A loop lysine of the Der-p2-like allergen from Leptotrombidium deliense offered a binder both a charged tip and a long nonpolar stem, beside a patch of hydrophobic strand residues.

The target sequence was: MINCKMQFYVLRKDLCITAHNMHDVSKTRKGEIQTVSIDPCTSEPCTLKGGTTATITIVFVSNQDSNTATLGGCASMKVFLSTVTLMNFPTTNICDQVNCPIVAGNTYTVKYSVEVPSKNANNVEIKMTLSGDKGNTGCVKFIVNITK

The starting design, a 93-residue minibinder, was: DDFDLWDFAAFDFSTKDKKLKEYVLVQMENLFIDLFKKEKDPEEKMSLVRFFYSLMLKMKIEELSDKYKKRARKFKRRLEKLIKEFEEEEKKQ

In silico complex, binder last:
């Protein structure tokens, strides 16, 4: 199972960038993530319909030279003082999308499609993590709502 | 249909429907036992315990029937004990 292990601890020590606008990662010192978007989305925070496919698009600048590249993530919710992982997005090899090896300082665009569960949930946090041979090369999180 | 983590995370514990809360308590216990048994990663096991404990903090146990009040208190204490055990193990490291 690929998951958001140590969700609580990771969030506290994570250099992950929080996106407030799905079409635009706001501003300075956001690390290597340039933009993140999710489709379909009509207004923010995006409401995703259960049983449909949502596609996340990320533009990032690699922090490393790497022969490998992967993209994965999870959906989670905060309940009181705890965070629970609701769904794991399996880590996927993205070399076909970025034509590995990836090169430090180069910009790449990647997509990840997910089947939206048929649930009603508000304020679901989506975390997406990009990795190479030397570890994390990008992390972004954003909020969505889900309806049946 | 049985409750999963999505259902518990979104459940409105402020409801006054006693029978619904009692049903949810039973579903919560059953899912916890199943997930806790299957999870092999100690850190994920601790996250599960803390999540279910947080749900029990939101449960208004006093609103349940006497039978389910006792059951709820027992489950909550079980979770508290597990949390203390995890924290004691962390201190030894």
């Amino acid at each position: 199972m690929i998951n958001c292990k140590m969700q609580f601890y990771v969030l506290r020590k994570d250099l992950c960038i929080t996106a407030h606008n799905m079409h635009d990662v706001s501003k300075t010192r956001k690390g290597e993530i340039q933009t993140v978007s999710i489709d379909p989305c009509t207004s923010e925070p995006c409401t995703l319909k259960g049983g449909t496919t949502a596609t996340i698009t990320i533009v990032f600048v690699s922090n490393q030279d790497s022969n490998t590249a992967t993209l994965g993530g999870c959906a989670s919710m905060k309940v009181f003082l705890s965070t629970v992982t609701l769904m794991n997005f399996p880590t996927t090899n993205i070399c076909d999308q970025v034509n590995c090896p990836i090169v430090a300082g180069n910009t790449y665009t990647v997509k990840y499609s997910v089947e939206v569960p048929s649930k009603n949930a508000n304020n679901v946090e989506i975390k997406m993590t990009l990795s190479g041979d030397k570890g994390n090369t990008g992390c972004v999180k954003f909020i969505v709502n889900i309806t049946k | 249909d049985d409750f999963d983590l999505w259902d518990f995370a979104a459940f409105d514990f402020s409801t006054k429907d006693k029978k619904l809360k009692e049903y949810v308590l039973v579903q919560m216990e059953n899912l916890f036992i199943d997930l806790f048994k299957k999870e092999k990663d100690p850190e994920e096991k601790m996250s599960l315990v803390r999540f279910f404990y947080s749900l029990m903090l939101k449960m208004k146990i006093e609103e349940l029937s006497d039978k389910y009040k006792k059951r709820a208190r027992k489950f909550k204490r079980r979770l508290e004990k597990l949390i203390k055990e995890f924290e004691e193990e962390e201190k030894k490291q």

Binder D4 and D7 initially formed salt bridges with that lysine, K119, while binder W6 lay among target L86, M87, P117 and their neighbors. From helix 3, binder F51 met target V79 and V84. All structures and outcomes came from computation rather than experiment. Each trial edited the reference, the best design so far, and only improvements were carried forward.

Trial 1, L5F with E43W, gave a far poorer predicted binder. The original residues had touched target V84 and M6, respectively. The variant could not be placed reliably, leaving unclear whether either new ring crowded the interface.

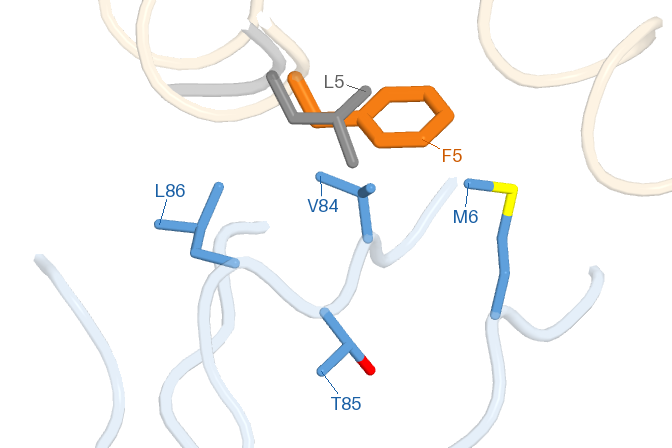
L5F near target V84, T85 and L86, with the old side chain gray, the new one orange and target residues blue. In every panel, a dashed line is a polar contact in that particular model; some don't hold up in repeat predictions, and the text doesn't count them.

In trial 2, E44T left predicted binding about the same. Threonine gave up the contact between this helix 3 position and target K5, suggesting that it contributed little.

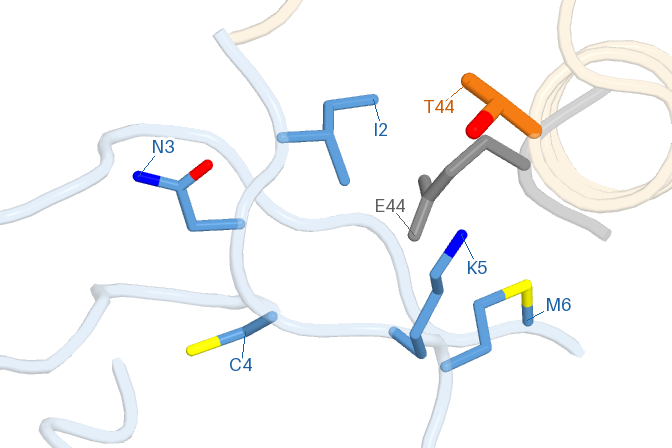
E44T near target C4, K5 and M6.

Trial 3 paired A9L with R50Y and produced a poorer predicted binder. Binder A9 had rested against target M77, while the arginine had grazed target S82. No dependable structure emerged to explain the decline.

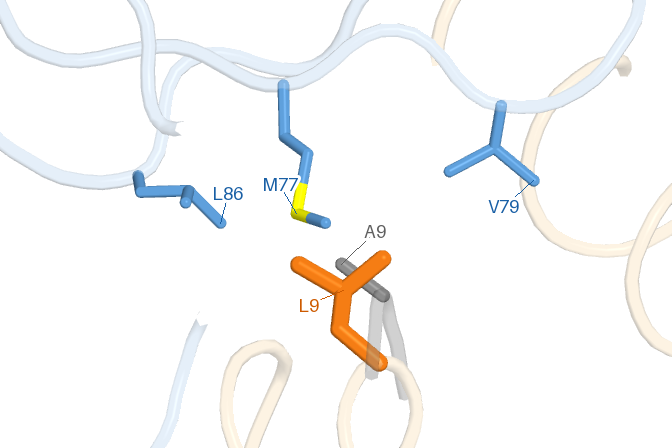
A9L near target M77, V79 and L86.

With F8I, trial 4 yielded a better predicted binder, which became the reference. This helix 1 phenylalanine had lacked a steady partner, whereas isoleucine reached target M77, perhaps because its compact shape fitted the methionine better. The binder shifted, bringing its F51 against target M77 and S82 and breaking its D7 salt bridge.

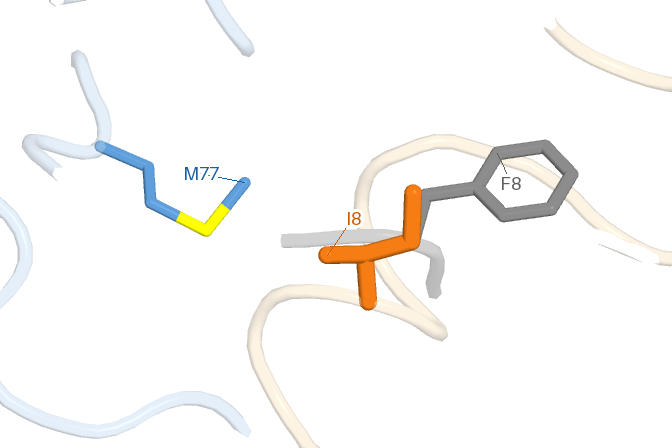
F8I near target M77.

Trial 5 combined D4S, W6F, R50M and L55S into a far poorer predicted binder. Position 4 lost its salt bridge to target K119, and the smaller ring at 6 no longer reached target I146. Position 50 lost a hydrogen bond to target S82, and 55 left target V79. Binder D7 regained its salt bridge, evidently without compensating.

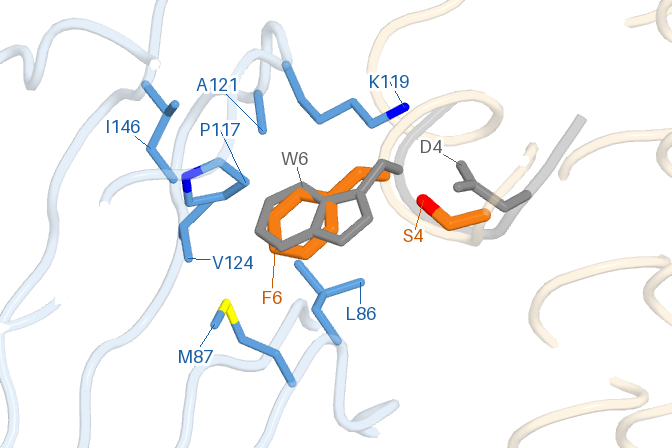
W6F and D4S near target L86, K119 and I146.

A9H alone made trial 6 a poorer predicted binder. Histidine kept target M77, added A121 and hydrogen-bonded to the target N122 backbone, while binder A10 lost target N120. These contacts did not readily explain the result, though burying a polar ring may have been costly.

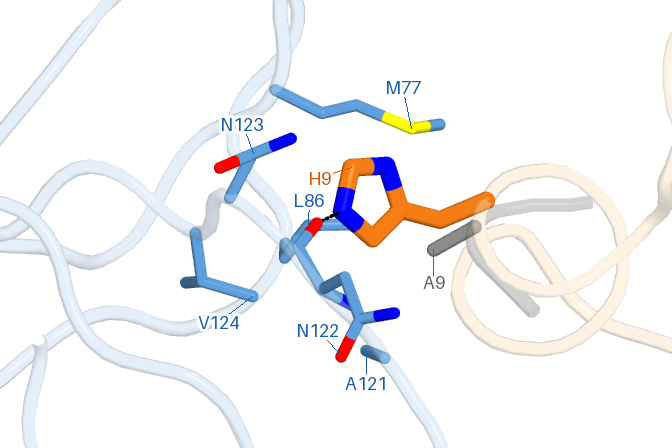
A9H near target M77, A121 and N122.

Trial 7, L5I with L55I, also gave a poorer predicted binder. The isoleucines retained target V84 and V79, and the one at 5 added target L86, but binder I8 and F51 both lost target M77. Branching closer to the backbone may have changed how the helices sat.

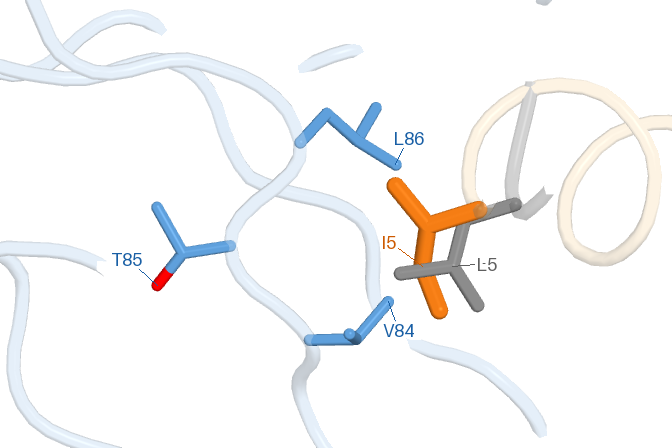
L5I near target V84, T85 and L86.

In trial 8, E44M and F51W made a better predicted binder, and both entered the reference. Methionine traded target K5 for M6, F8 and Y9, plausible partners for a nonpolar chain. As the binder shifted, its new tryptophan met target F8, V79 and V84, and its D7 paired with target K119 again. Neither edit could be credited alone.

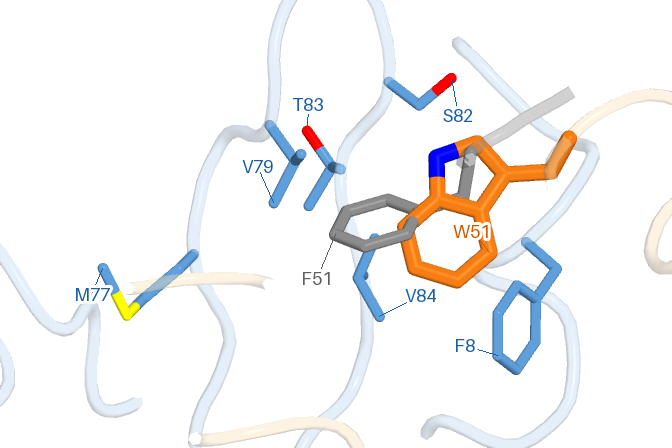
F51W near target F8, V79 and V84.

Trial 9 introduced D1Y, W6V, S47Y and W51I, giving a far poorer predicted binder. Its placement was uncertain. The edits removed an aspartate paired with target K148, enlarged a serine facing target F8 and shrank both tryptophans, probably sacrificing much of the buried surface.

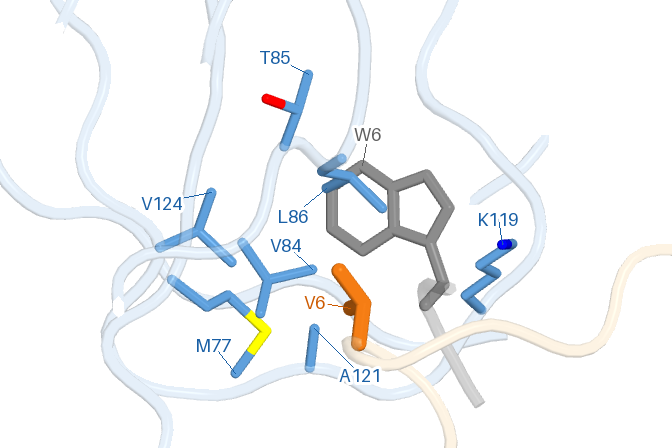
W6V near target L86, K119 and V124.

D2N with W6F, in trial 10, likewise made a far poorer predicted binder with no reliable bound structure. Binder D2 had hydrogen-bonded to target K119, and binder W6 to the backbone of target L86. Phenylalanine's smaller ring and missing NH offered a likely explanation, although D2N could have contributed.

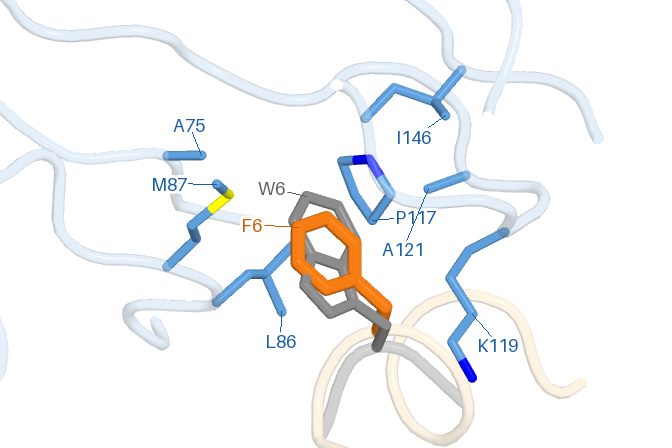
W6F near target L86, M87 and P117.

Trial 11 carried D2N, L5V, W6Y and L55E and was a far poorer predicted binder, again without a trustworthy placement. Tyrosine may have fitted the tryptophan site badly, and glutamate put a charge where leucine had met target F80.

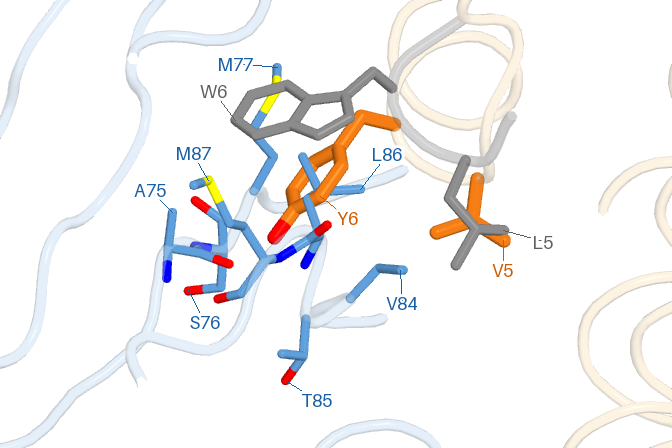
W6Y and L5V, laid onto the earlier design's pose, near target V84, L86 and M87.

For trial 12, D1N and E43V gave a comparable predicted binder. The salt bridge to target K148 and the contact with target Y9 both disappeared, suggesting that these were dispensable.

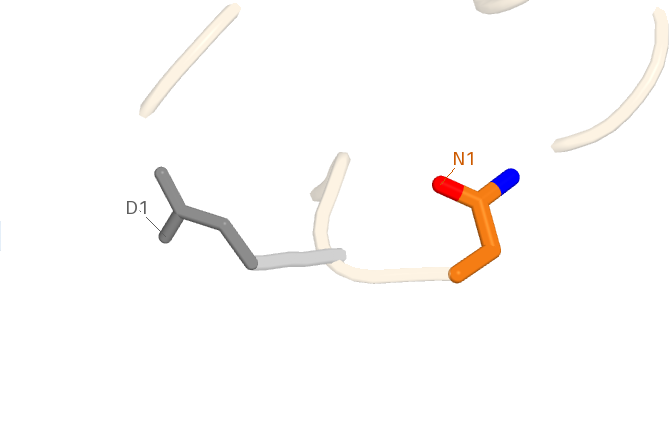
D1N, with the old binder laid onto the new pose and no target residue close enough to draw.

Trial 13 brought together A10G, M44E, S47N and S54G, producing a better predicted binder that became the reference. Position 47 exchanged its contact with target F8 for a hydrogen bond to the target T83 backbone, a natural partner for an amide. The glycines and restored glutamate only brushed the target. In the shifted complex, binder L5 and I8 regained target V84 and M77, and binder A9 bonded backbone to backbone with target N122. The gain may have reflected this overall reseating.

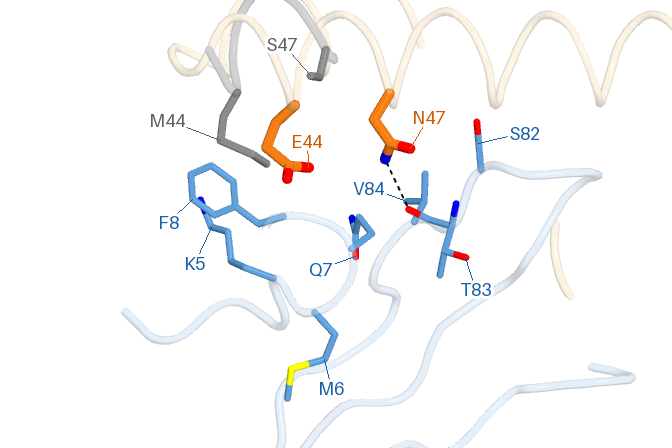
M44E and S47N near target K5, F8 and T83.

E43T and L57M left trial 14 about level with the reference in predicted binding. Position 43 stayed off the target, and methionine took over leucine's contact with target F80, which apparently accepted either nonpolar chain.

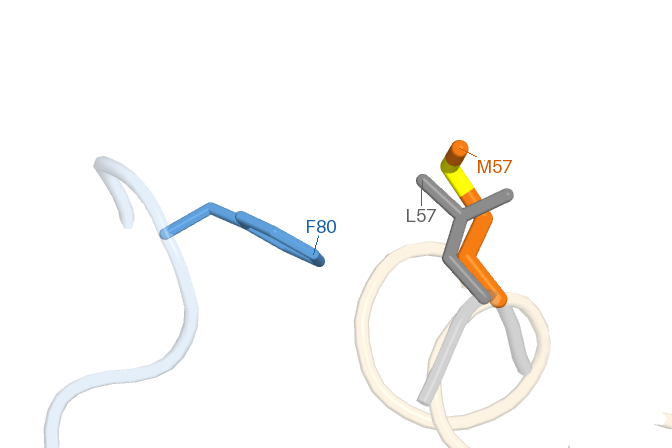
L57M near target F80.

In trial 15, L48D resulted in a poorer predicted binder. Both residues only skimmed target V84, but binder L5 lost its hold on that valine. A charge beside this hydrophobic patch was probably unfavorable, or it may have disturbed the binder's own packing.

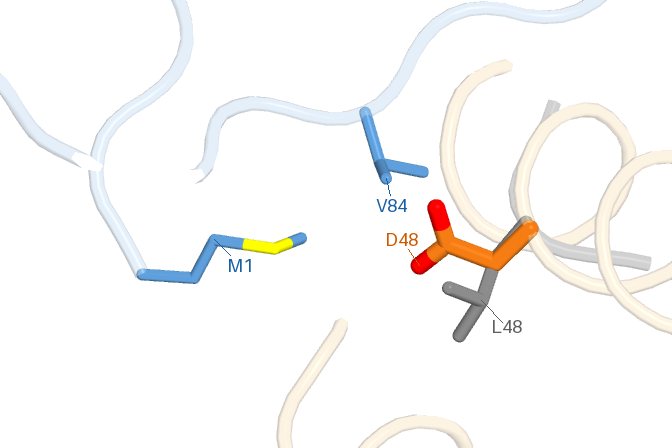
L48D near target M1 and V84.

Trial 16, D7H with E44N, was neither a better nor a poorer predicted binder. Faint contacts with target K119 and K5 vanished, and the asparagine settled against target F8 without evident benefit.

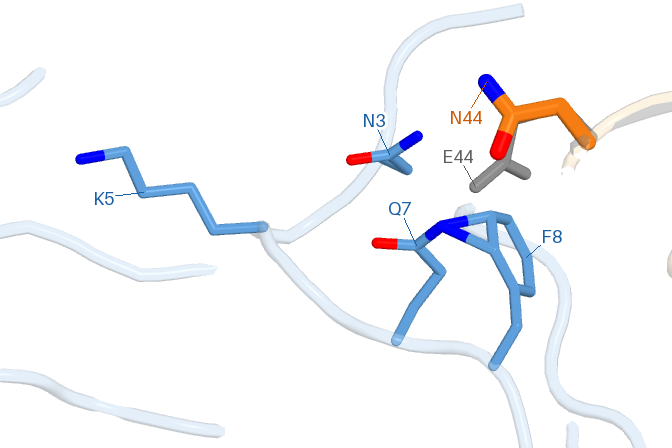
E44N near target K5, Q7 and F8.

With E43F, trial 17 gave an essentially unchanged predicted binder. The ring reached target Y9 where glutamate had lacked a steady partner, suggesting that extra contact at this edge added little.

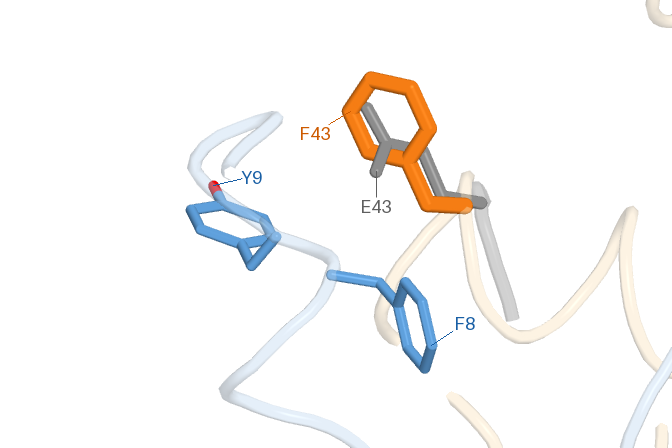
E43F near target F8 and Y9.

Trial 18 joined D4Q, L5F, D7E and E44I in a far poorer predicted binder. Glutamine removed a charge paired with target K119, and phenylalanine enlarged the side chain facing target V84. Without a credible complex, the cause remained unresolved.

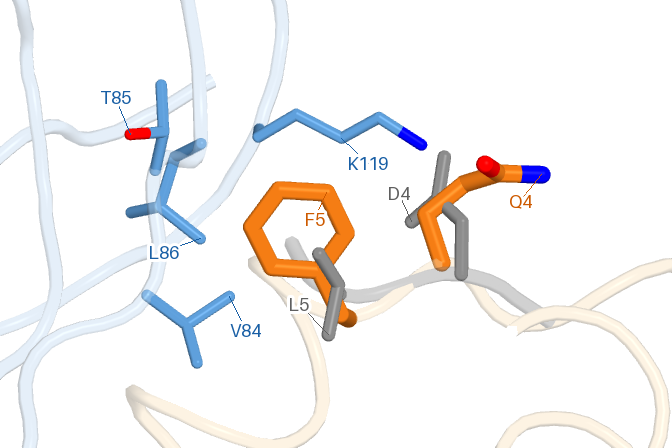
L5F and D4Q, laid onto the earlier design's pose, near target V84, L86 and K119.

The best design came from trial 13 and differed from the start by F8I, A10G, S47N, F51W and S54G. It was a far better predicted binder than the start, with a confidently modelled interface.

Its sequence was: DDFDLWDIAGFDFSTKDKKLKEYVLVQMENLFIDLFKKEKDPEEKMNLVRWFYGLMLKMKIEELSDKYKKRARKFKRRLEKLIKEFEEEEKKQ

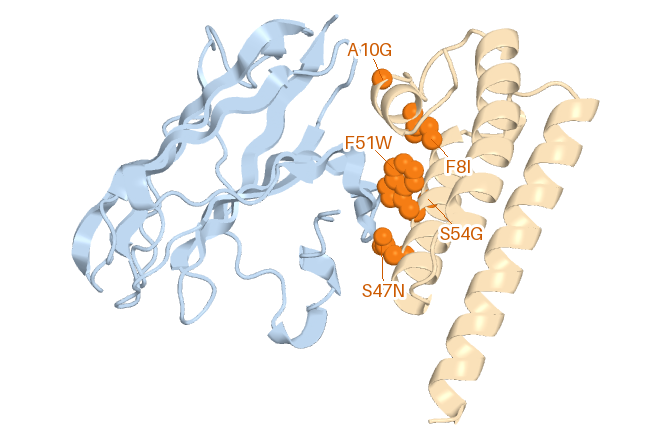
The final complex, with the target pale blue, the binder pale orange and side chains that differ from the start as orange spheres.

Overall, the predictions favored tryptophan at binder position 6, nestled among target L86, M87, P117 and I146 and bonded to the L86 backbone. Every replacement fared far worse, though always alongside other edits. Around it, the favored binder had an aspartate at 4 for target K119, leucine at 5 for V84, isoleucine at 8 for M77 and a small alanine at 9. On helix 3, it offered tryptophan at 51 to the target's M77, V79 and V84 patch, asparagine at 47 to the T83 backbone, and nonpolar chains at 55 and 57 to V79 and F80. Among the retained edits, only F8I was tested alone.

The predictions were largely indifferent to contacts from binder positions 43 and 44. They disfavored histidine at 9 and aspartate at 48, along with combinations that removed the charge at 4 or replaced the leucines at 5 or 55.